A minibinder against a Sel1 repeat family protein

Our target was a Sel1 repeat family protein, or possibly one domain of it. Its site was almost entirely helical: an early helix lined with leucines and valines lay alongside later helices that mixed nonpolar side chains with lysines and acidic residues.

The target sequence: MEREQFENSASQDLEQQLLNVLNFVTAPINSDAQLPEDNDPQAALKKGLYYLKEQAYPLAAKWFRMAAMSGNNKAQFYLGLLFVKGQGVPQSPFHAMAWLVLAQSQGMEAADAMIEQLKPHLSTKRIKDAHCYAATLYEQIHQLSFIKS

The starting binder, 68 residues in four helices: MSILDALLFGSDEEKKREAVSEFVRSLDGESIREVSEALNSVKGDSIEDPFEKREALITVVFRIMKRQ

The predicted pose of the binder on its target:
């Protein structure tokens, strides 16, 4: 009885902490956080996250794409998620897979989960094609980081 | 719906509560510690912190679910 009570209390605390995270990322921003003013890849990621939380999806996609094309693996992950849902971009499991595979290849471990969730929505051929497209994006990104803007 | 789906896609409040409750009840002590560590891995008031915490949770939750 008492050990079950302690276990239930610890489980209830964990449940509430998980719910807080789930609710926080879906809630509007009500802080005075300032947007970064320059266009470096880290600033673009922060702008993307700001607009994502505001549900301004076209702007989120714009800033995530800028950061993603500069090699930022978190931005590649979030752009992939926008393609899963068609938020600010046309819905496309294919483009989602390509960006997520690229993010995964660059160390974004969270992409593993979404990649597995996407597989049932794509044929084996489409998955192979998405990997090829990710490689094309990889080549473009490394070319861009080499070329002065 | 699974907790992984809720982390990746969001969900309404009732479905979030169900997914979290089911997931937590499935955990052993070692997995509870892993999840707790992910929840505590990032602190601060920056706009990135909640997203970094979500990313860490997605990773840990997926690892745990693959193991089961």
């Amino acid at each position: 009885m008492e050990r079950e009570q302690f276990e239930n209390s610890a489980s209830q605390d964990l449940e509430q902490q998980l719910l807080n995270v789930l609710n926080f990322v879906t809630a509007p921003i009500n802080s005075d956080a300032q947007l970064p003013e320059d266009n470096d890849p880290q600033a673009a990621l922060k702008k993307g996250l700001y607009y994502l939380k505001e549900q301004a999806y076209p702007l989120a996609a714009k800033w995530f794409r800028m950061a993603a094309m500069s090699g930022n693996n978190k931005a590649q992950f979030y752009l992939g998620l926008l393609f899963v849902k068609g938020q600010g971009v046309p819905q496309s499991p294919f483009h989602a897979m390509a960006w997520l595979v690229l993010a995964q290849s660059q160390g974004m471990e969270a992409a593993d989960a979404m990649i597995e969730q996407l597989k049932p929505h794509l044929s084996t051929k489409r998955i192979k094609d998405a990997h090829c497209y990710a490689a094309t994006l990889y080549e473009q990104i490394h070319q861009l980081s080499f070329i002065k803007s | 719906m699974s907790i992984l789906d809720a982390l990746l896609f969001g969900s309404d409040e009732e479905k979030k509560r169900e997914a979290v409750s089911e997931f937590v009840r499935s955990l052993d002590g070692e997995s509870i510690r892993e999840v707790s560590e992910a929840l505590n891995s990032v602190k601060g008031d920056s706009i990135e912190d909640p997203f970094e915490k979500r990313e860490a949770l997605i990773t840990v939750v997926f690892r745990i679910m693959k193991r089961q």

At the outset, the binder's second and third helices lay along the target stretch from Ser11 to Asn23. Its first and fourth helices spanned from that stretch to the region around target Ala113, and the fourth also met target Lys74 and Tyr78. All structures and binding outcomes here were computed rather than measured. Each design was compared with the parent sequence, meaning the best one up to that point.

1. When V20W was introduced, the predicted complex was far weaker. Val20, in the binder's second helix, had nestled against target Glu15, Leu18 and Leu19. Tryptophan only grazed Leu18, and binder Ala6 and Leu7 both lost contact with target Leu22. The large ring probably did not fit and disturbed the neighbouring helix. Valine stayed.

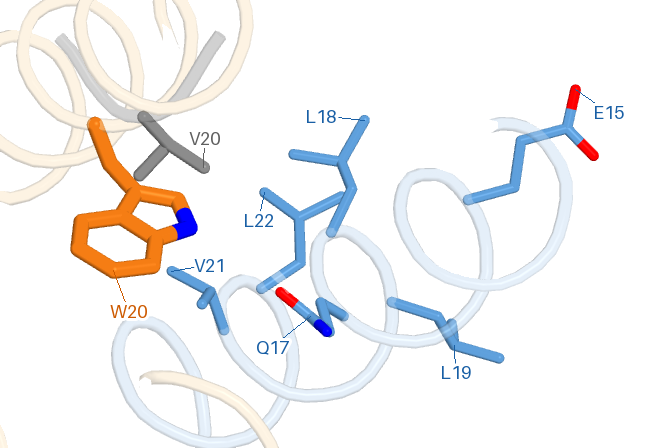
V20W beside target Glu15, Leu18 and Leu19, with the old side chain gray, the new one orange and target residues blue. These views use one predicted model apiece and draw its polar contacts as dashes; the description keeps to bonds found in a majority of the models.

2. For the R54Q variant, the predicted strength of binding grew. In the binder's fourth helix, arginine and glutamine both rested on target Val25, while binder Ile32 lost contact with target Leu14, so the contacts did not explain the gain. A neutral side chain may have been easier to bury against this nonpolar patch. R54Q was carried forward.

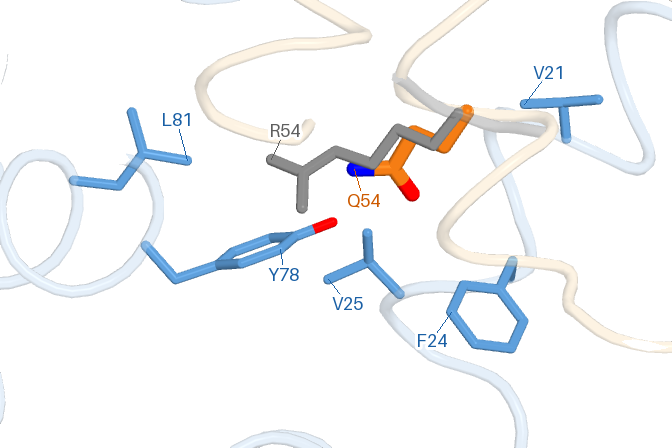
R54Q with target Val21, Phe24, Val25 and Tyr78.

3. With L8I/F62K in place, the target was predicted to be engaged far worse than by the parent sequence. Binder Leu8, in the first helix, had touched target Ala113 and Met114, and binder Phe62, in the fourth, had covered target Asp112, Ala113 and Glu116. The variant could not be placed reliably, leaving no new contacts to interpret. Neither substitution could be blamed alone, and both were dropped.

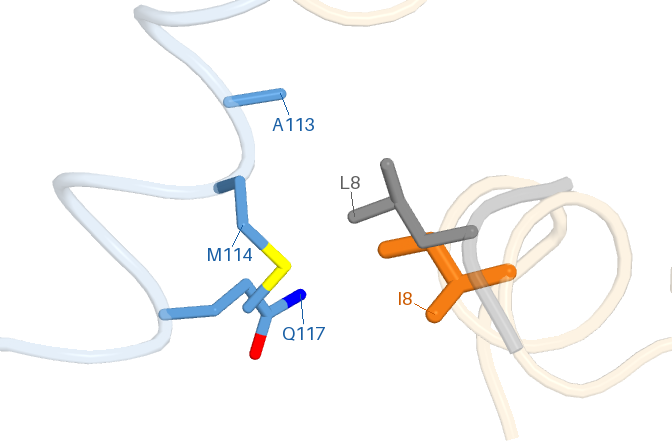
L8I laid onto the parent's pose, near target Ala113, Met114 and Gln117.

4. Introduced into this binder, V24S was a large setback for predicted binding. Val24, in the binder's second helix, had contacted target Leu14 and Glu15, but serine kept only Glu15. The hydrogen bond from binder Asp5 to target Gln117 also disappeared. A small hydroxyl group was presumably a poor cover for leucine, and valine was retained.

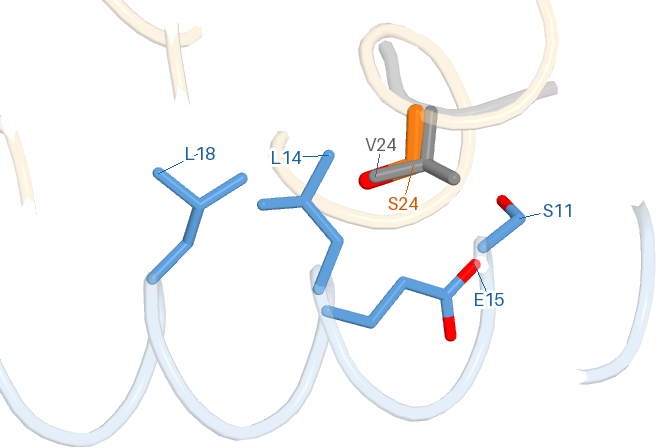
V24S facing target Ser11, Leu14, Glu15 and Leu18.

5. For the L39S variant, computed affinity fell relative to the parent sequence. From the binder's third helix, Leu39 had leaned on target Gln17 and Leu18. Serine formed a hydrogen bond to Gln17 instead, which apparently did not repay the lost packing, perhaps because water can supply similar bonds. The substitution was discarded.

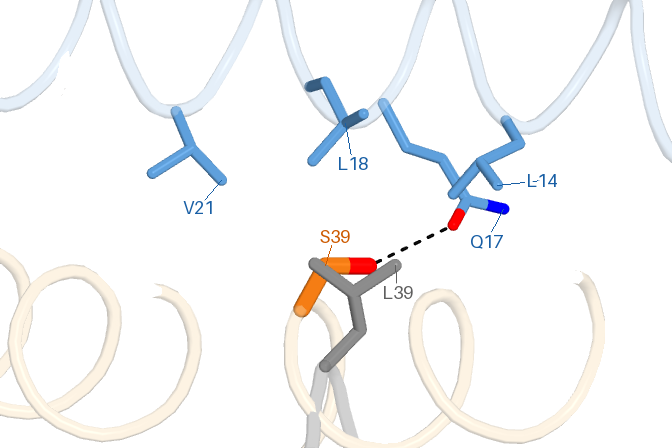
L39S next to target Gln17 and Leu18.

6. When E55Y/T59M was introduced, the modelled complex was far weaker. In the binder's fourth helix, Glu55 had made a salt bridge with target Lys74 and a hydrogen bond to target Tyr78, while binder Thr59 had hydrogen-bonded to the backbone of target Ala110. No dependable arrangement emerged for the variant. Tyrosine lacks the charge, methionine lacks the hydroxyl, and both add bulk, so either could have been responsible. Neither was kept.

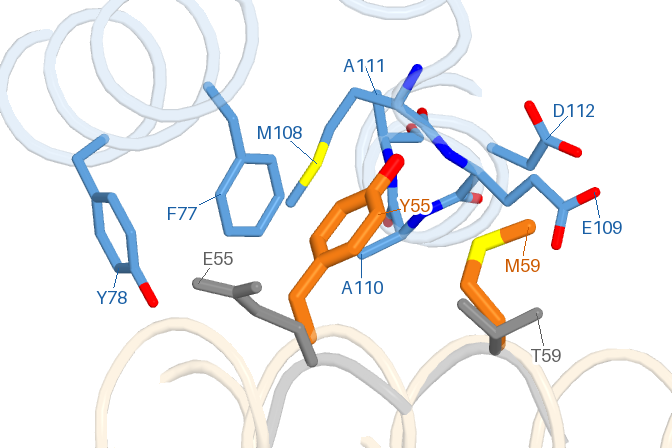
E55Y/T59M laid onto the parent's pose, near target Tyr78, Met108, Glu109 and Ala110.

7. For the K16A variant, the expected strength of binding grew. Lys16, in the binder's second helix, had touched target Leu22 and hydrogen-bonded to target Asn23. Alanine kept only the Leu22 contact, but binder Phe9 now reached target Leu81, and the backbone of binder Ser11 bonded to target Thr26. A short, helix-favoring residue may have let the surfaces settle together. K16A joined R54Q in the parent sequence.

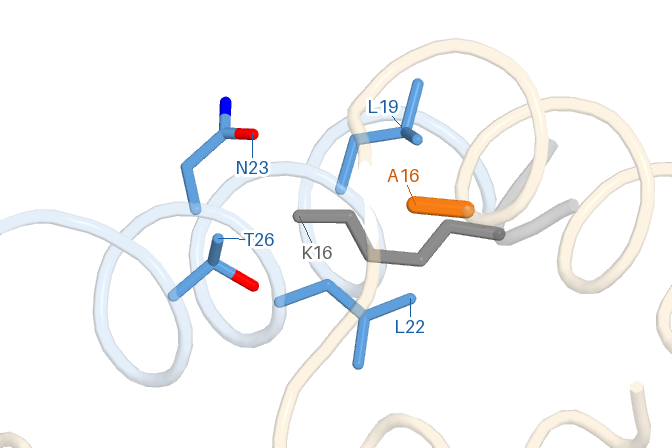
K16A with target Leu22, Asn23 and Thr26.

8. With L8I alone in place, predicted engagement of the target was worse than with the parent sequence. Binder Leu8 had by now only brushed target Phe77, Leu81, Met114 and Gln117. Isoleucine sat against Met114 and made a backbone hydrogen bond to target Lys85, but binder Phe9 lost target Leu81. Branching close to the backbone may have suited this helix less well. Leucine remained.

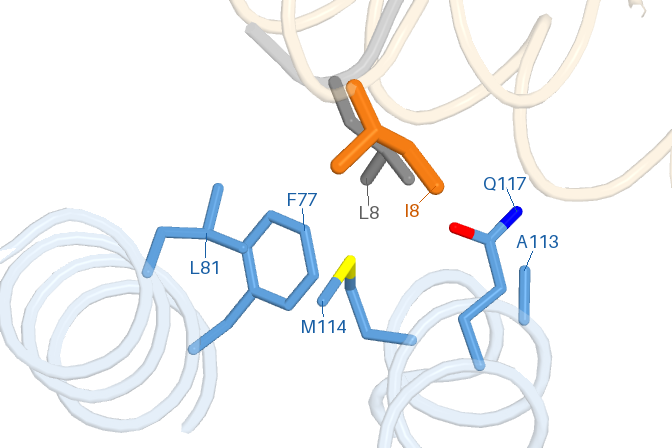
L8I among target Phe77, Leu81, Met114 and Gln117.

9. Introduced into this binder, Q54W was about neutral for predicted binding. Where glutamine had met only target Val25, tryptophan also reached target Val21, Phe77, Tyr78 and Leu81. Meanwhile, binder Phe9 came away from target Leu81, Val84 and Lys85. The gain in one place plausibly cancelled the loss in the other, and glutamine stayed.

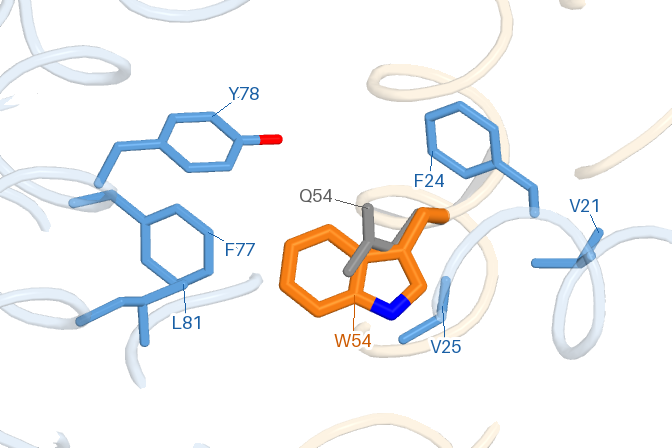
Q54W with target Val21, Val25, Phe77, Tyr78 and Leu81.

10. For the I3L/F62N variant, predicted affinity fell below that of the parent sequence. In the binder's first helix, Leu3 firmed up a marginal contact with target Leu22. Binder Asn62 kept target Ala113 but gave up Asp112 and Glu116, the latter now forming a salt bridge with binder Lys66. Losing the ring may have outweighed these gains, though the pair did not separate the two effects. Both were dropped.

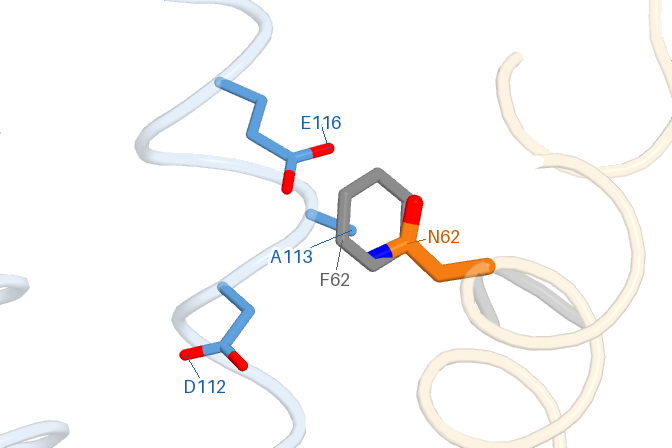
F62N opposite target Asp112, Ala113 and Glu116.

11. When L7I was introduced, the predicted complex was about as tight as before. Either isomer rested on target Leu22 from the binder's first helix. Nearby contacts were reshuffled: binder Leu4 gained target Met114 and Gln117, while binder Phe9 lost target Leu81 and Lys85. The exchange seemed roughly even, and the parent sequence kept leucine.

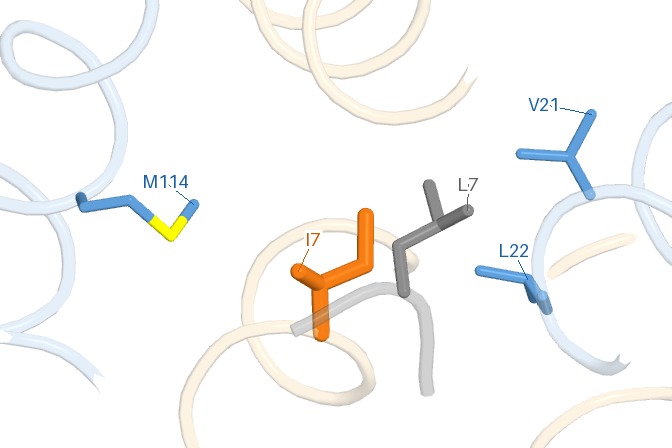
L7I near target Val21, Leu22 and Met114.

12. For the F62V variant, the computed strength of binding shrank sharply. The binder's phenylalanine had stretched across target Asp112, Ala113 and Glu116, whereas valine reached only Ala113. Binder Thr59 also lost its hydrogen bond to target Ala110. This single substitution suggested that being nonpolar was not enough here, and that the ring's breadth mattered. Phenylalanine was retained.

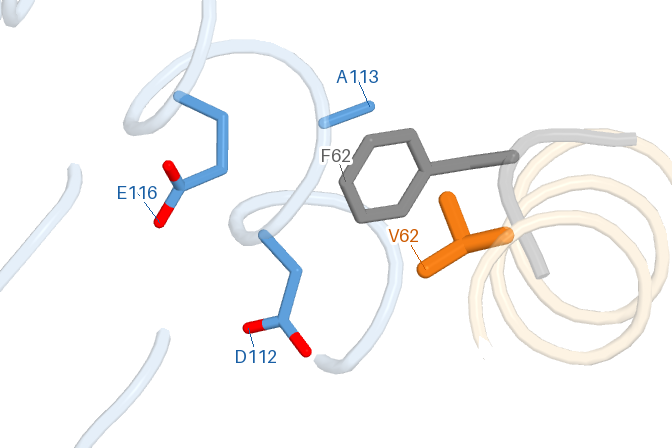
F62V opposite target Asp112, Ala113 and Glu116.

13. With V20L/L57V in place, the target was expected to be engaged far worse than by the parent sequence. Binder Leu20 held target Leu18 and Leu19 but lost Glu15. In the binder's fourth helix, Val57 held target Leu18 but lost Val21. Both swaps preserved nonpolar character, so shape was the likely problem, although their shares were unknown. Neither was carried forward.

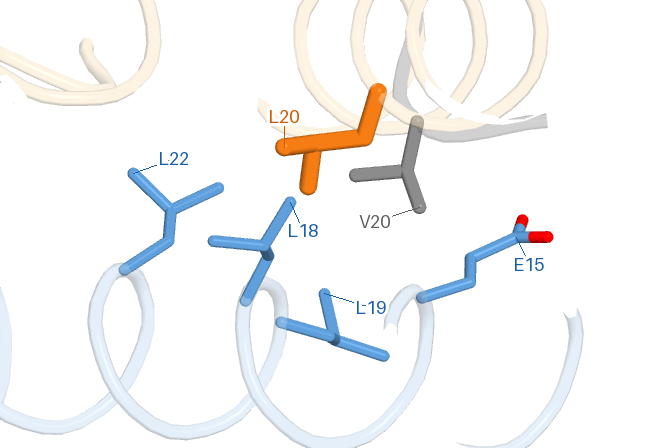
V20L beside target Glu15, Leu18, Leu19 and Leu22.

14. Introduced into this binder, I47T/P50M was an improvement for predicted binding. Early in the binder's fourth helix, Ile47 had touched target Lys46 and Tyr50, whereas threonine met target Phe24. Binder Met50 kept proline's contact with Phe24 and added target Val21. Longer nonpolar reach, or a backbone freed from proline, may have helped, but neither substitution was tested alone. Both entered the parent sequence.

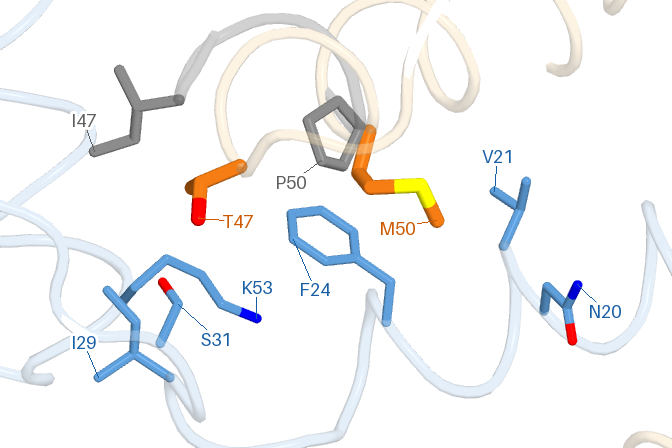
I47T/P50M with the old binder laid onto the new pose, near target Val21, Phe24 and Ile29.

15. For the V24P variant, modelled affinity fell far below that of the parent sequence. Proline kept valine's contacts with target Leu14 and Glu15 and even added Ser11 and Leu18, but neighbouring binder Phe23 lost target Leu18. Proline cannot donate a backbone hydrogen bond, so it probably distorted the binder's second helix. Valine stayed.

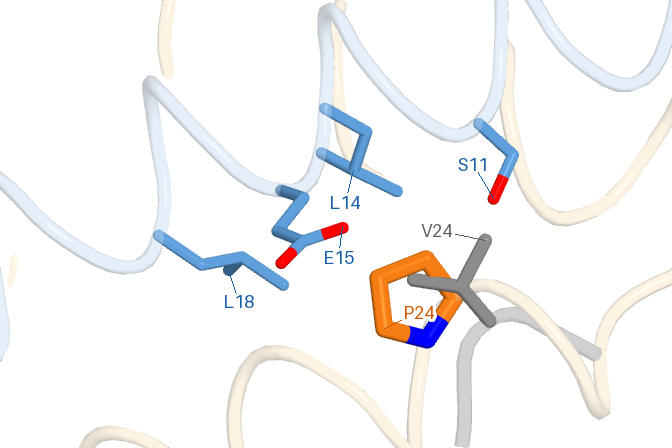
V24P facing target Ser11, Leu14, Glu15 and Leu18.

16. When V20K was introduced, the predicted complex was weaker. Lysine formed a salt bridge with target Glu15 and traded valine's contact with target Leu19 for Leu22. Binder Ala6 lost target Leu22, as it had in every variant with a larger residue at binder position 20, and binder Phe23 lost target Leu18. The charge pairing may have only partly offset the crowding, and lysine was not kept.

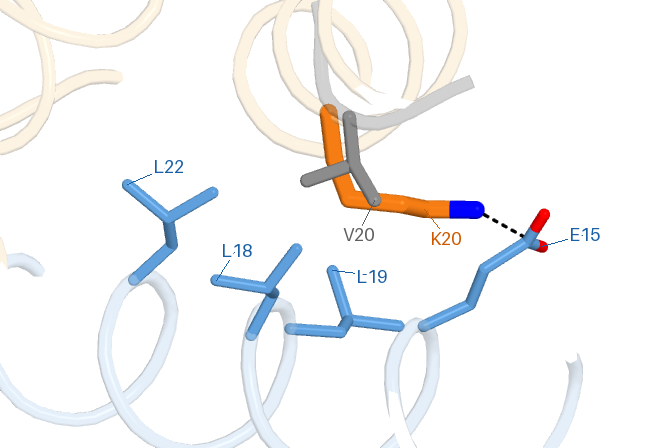
V20K beside target Glu15, Leu18, Leu19 and Leu22.

The best design overall carried K16A/I47T/P50M/R54Q. It was predicted to bind far better than the starting binder, and its interface was modelled with confidence.

Its sequence: MSILDALLFGSDEEKAREAVSEFVRSLDGESIREVSEALNSVKGDSTEDMFEKQEALITVVFRIMKRQ

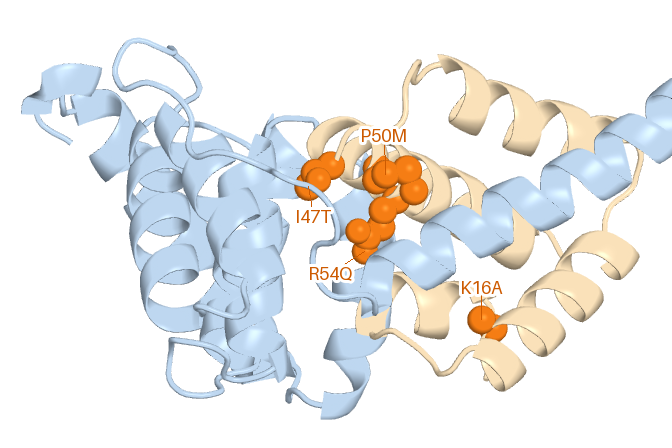
The whole final complex, with the target pale blue, the binder pale orange and the side chains changed by K16A/I47T/P50M/R54Q as orange spheres.

So what did this target want from a binder? Along the target helix from Leu14 to Val25, the predictions favored closely fitted nonpolar side chains: compact valines at binder positions 20 and 24, leucine at 39 and probably 57, leucine or isoleucine at 7, and a small alanine at 16. They preferred neutral glutamine or tryptophan to arginine at binder position 54, and favored binder Thr47 and Met50 as a pair beside target Phe24.

Across the rest of the site, they favored leucine at binder position 8 and a broad aromatic ring at 62, over target Ala113. The polar links from binder Glu55 and Thr59 also looked worth preserving, though they were only changed together. The predictions argued against bulk at binder position 20, serine at 24 or 39, proline at 24 and a small side chain at 62. An added contact was no guarantee of tighter predicted binding, particularly when a neighbour lost its own.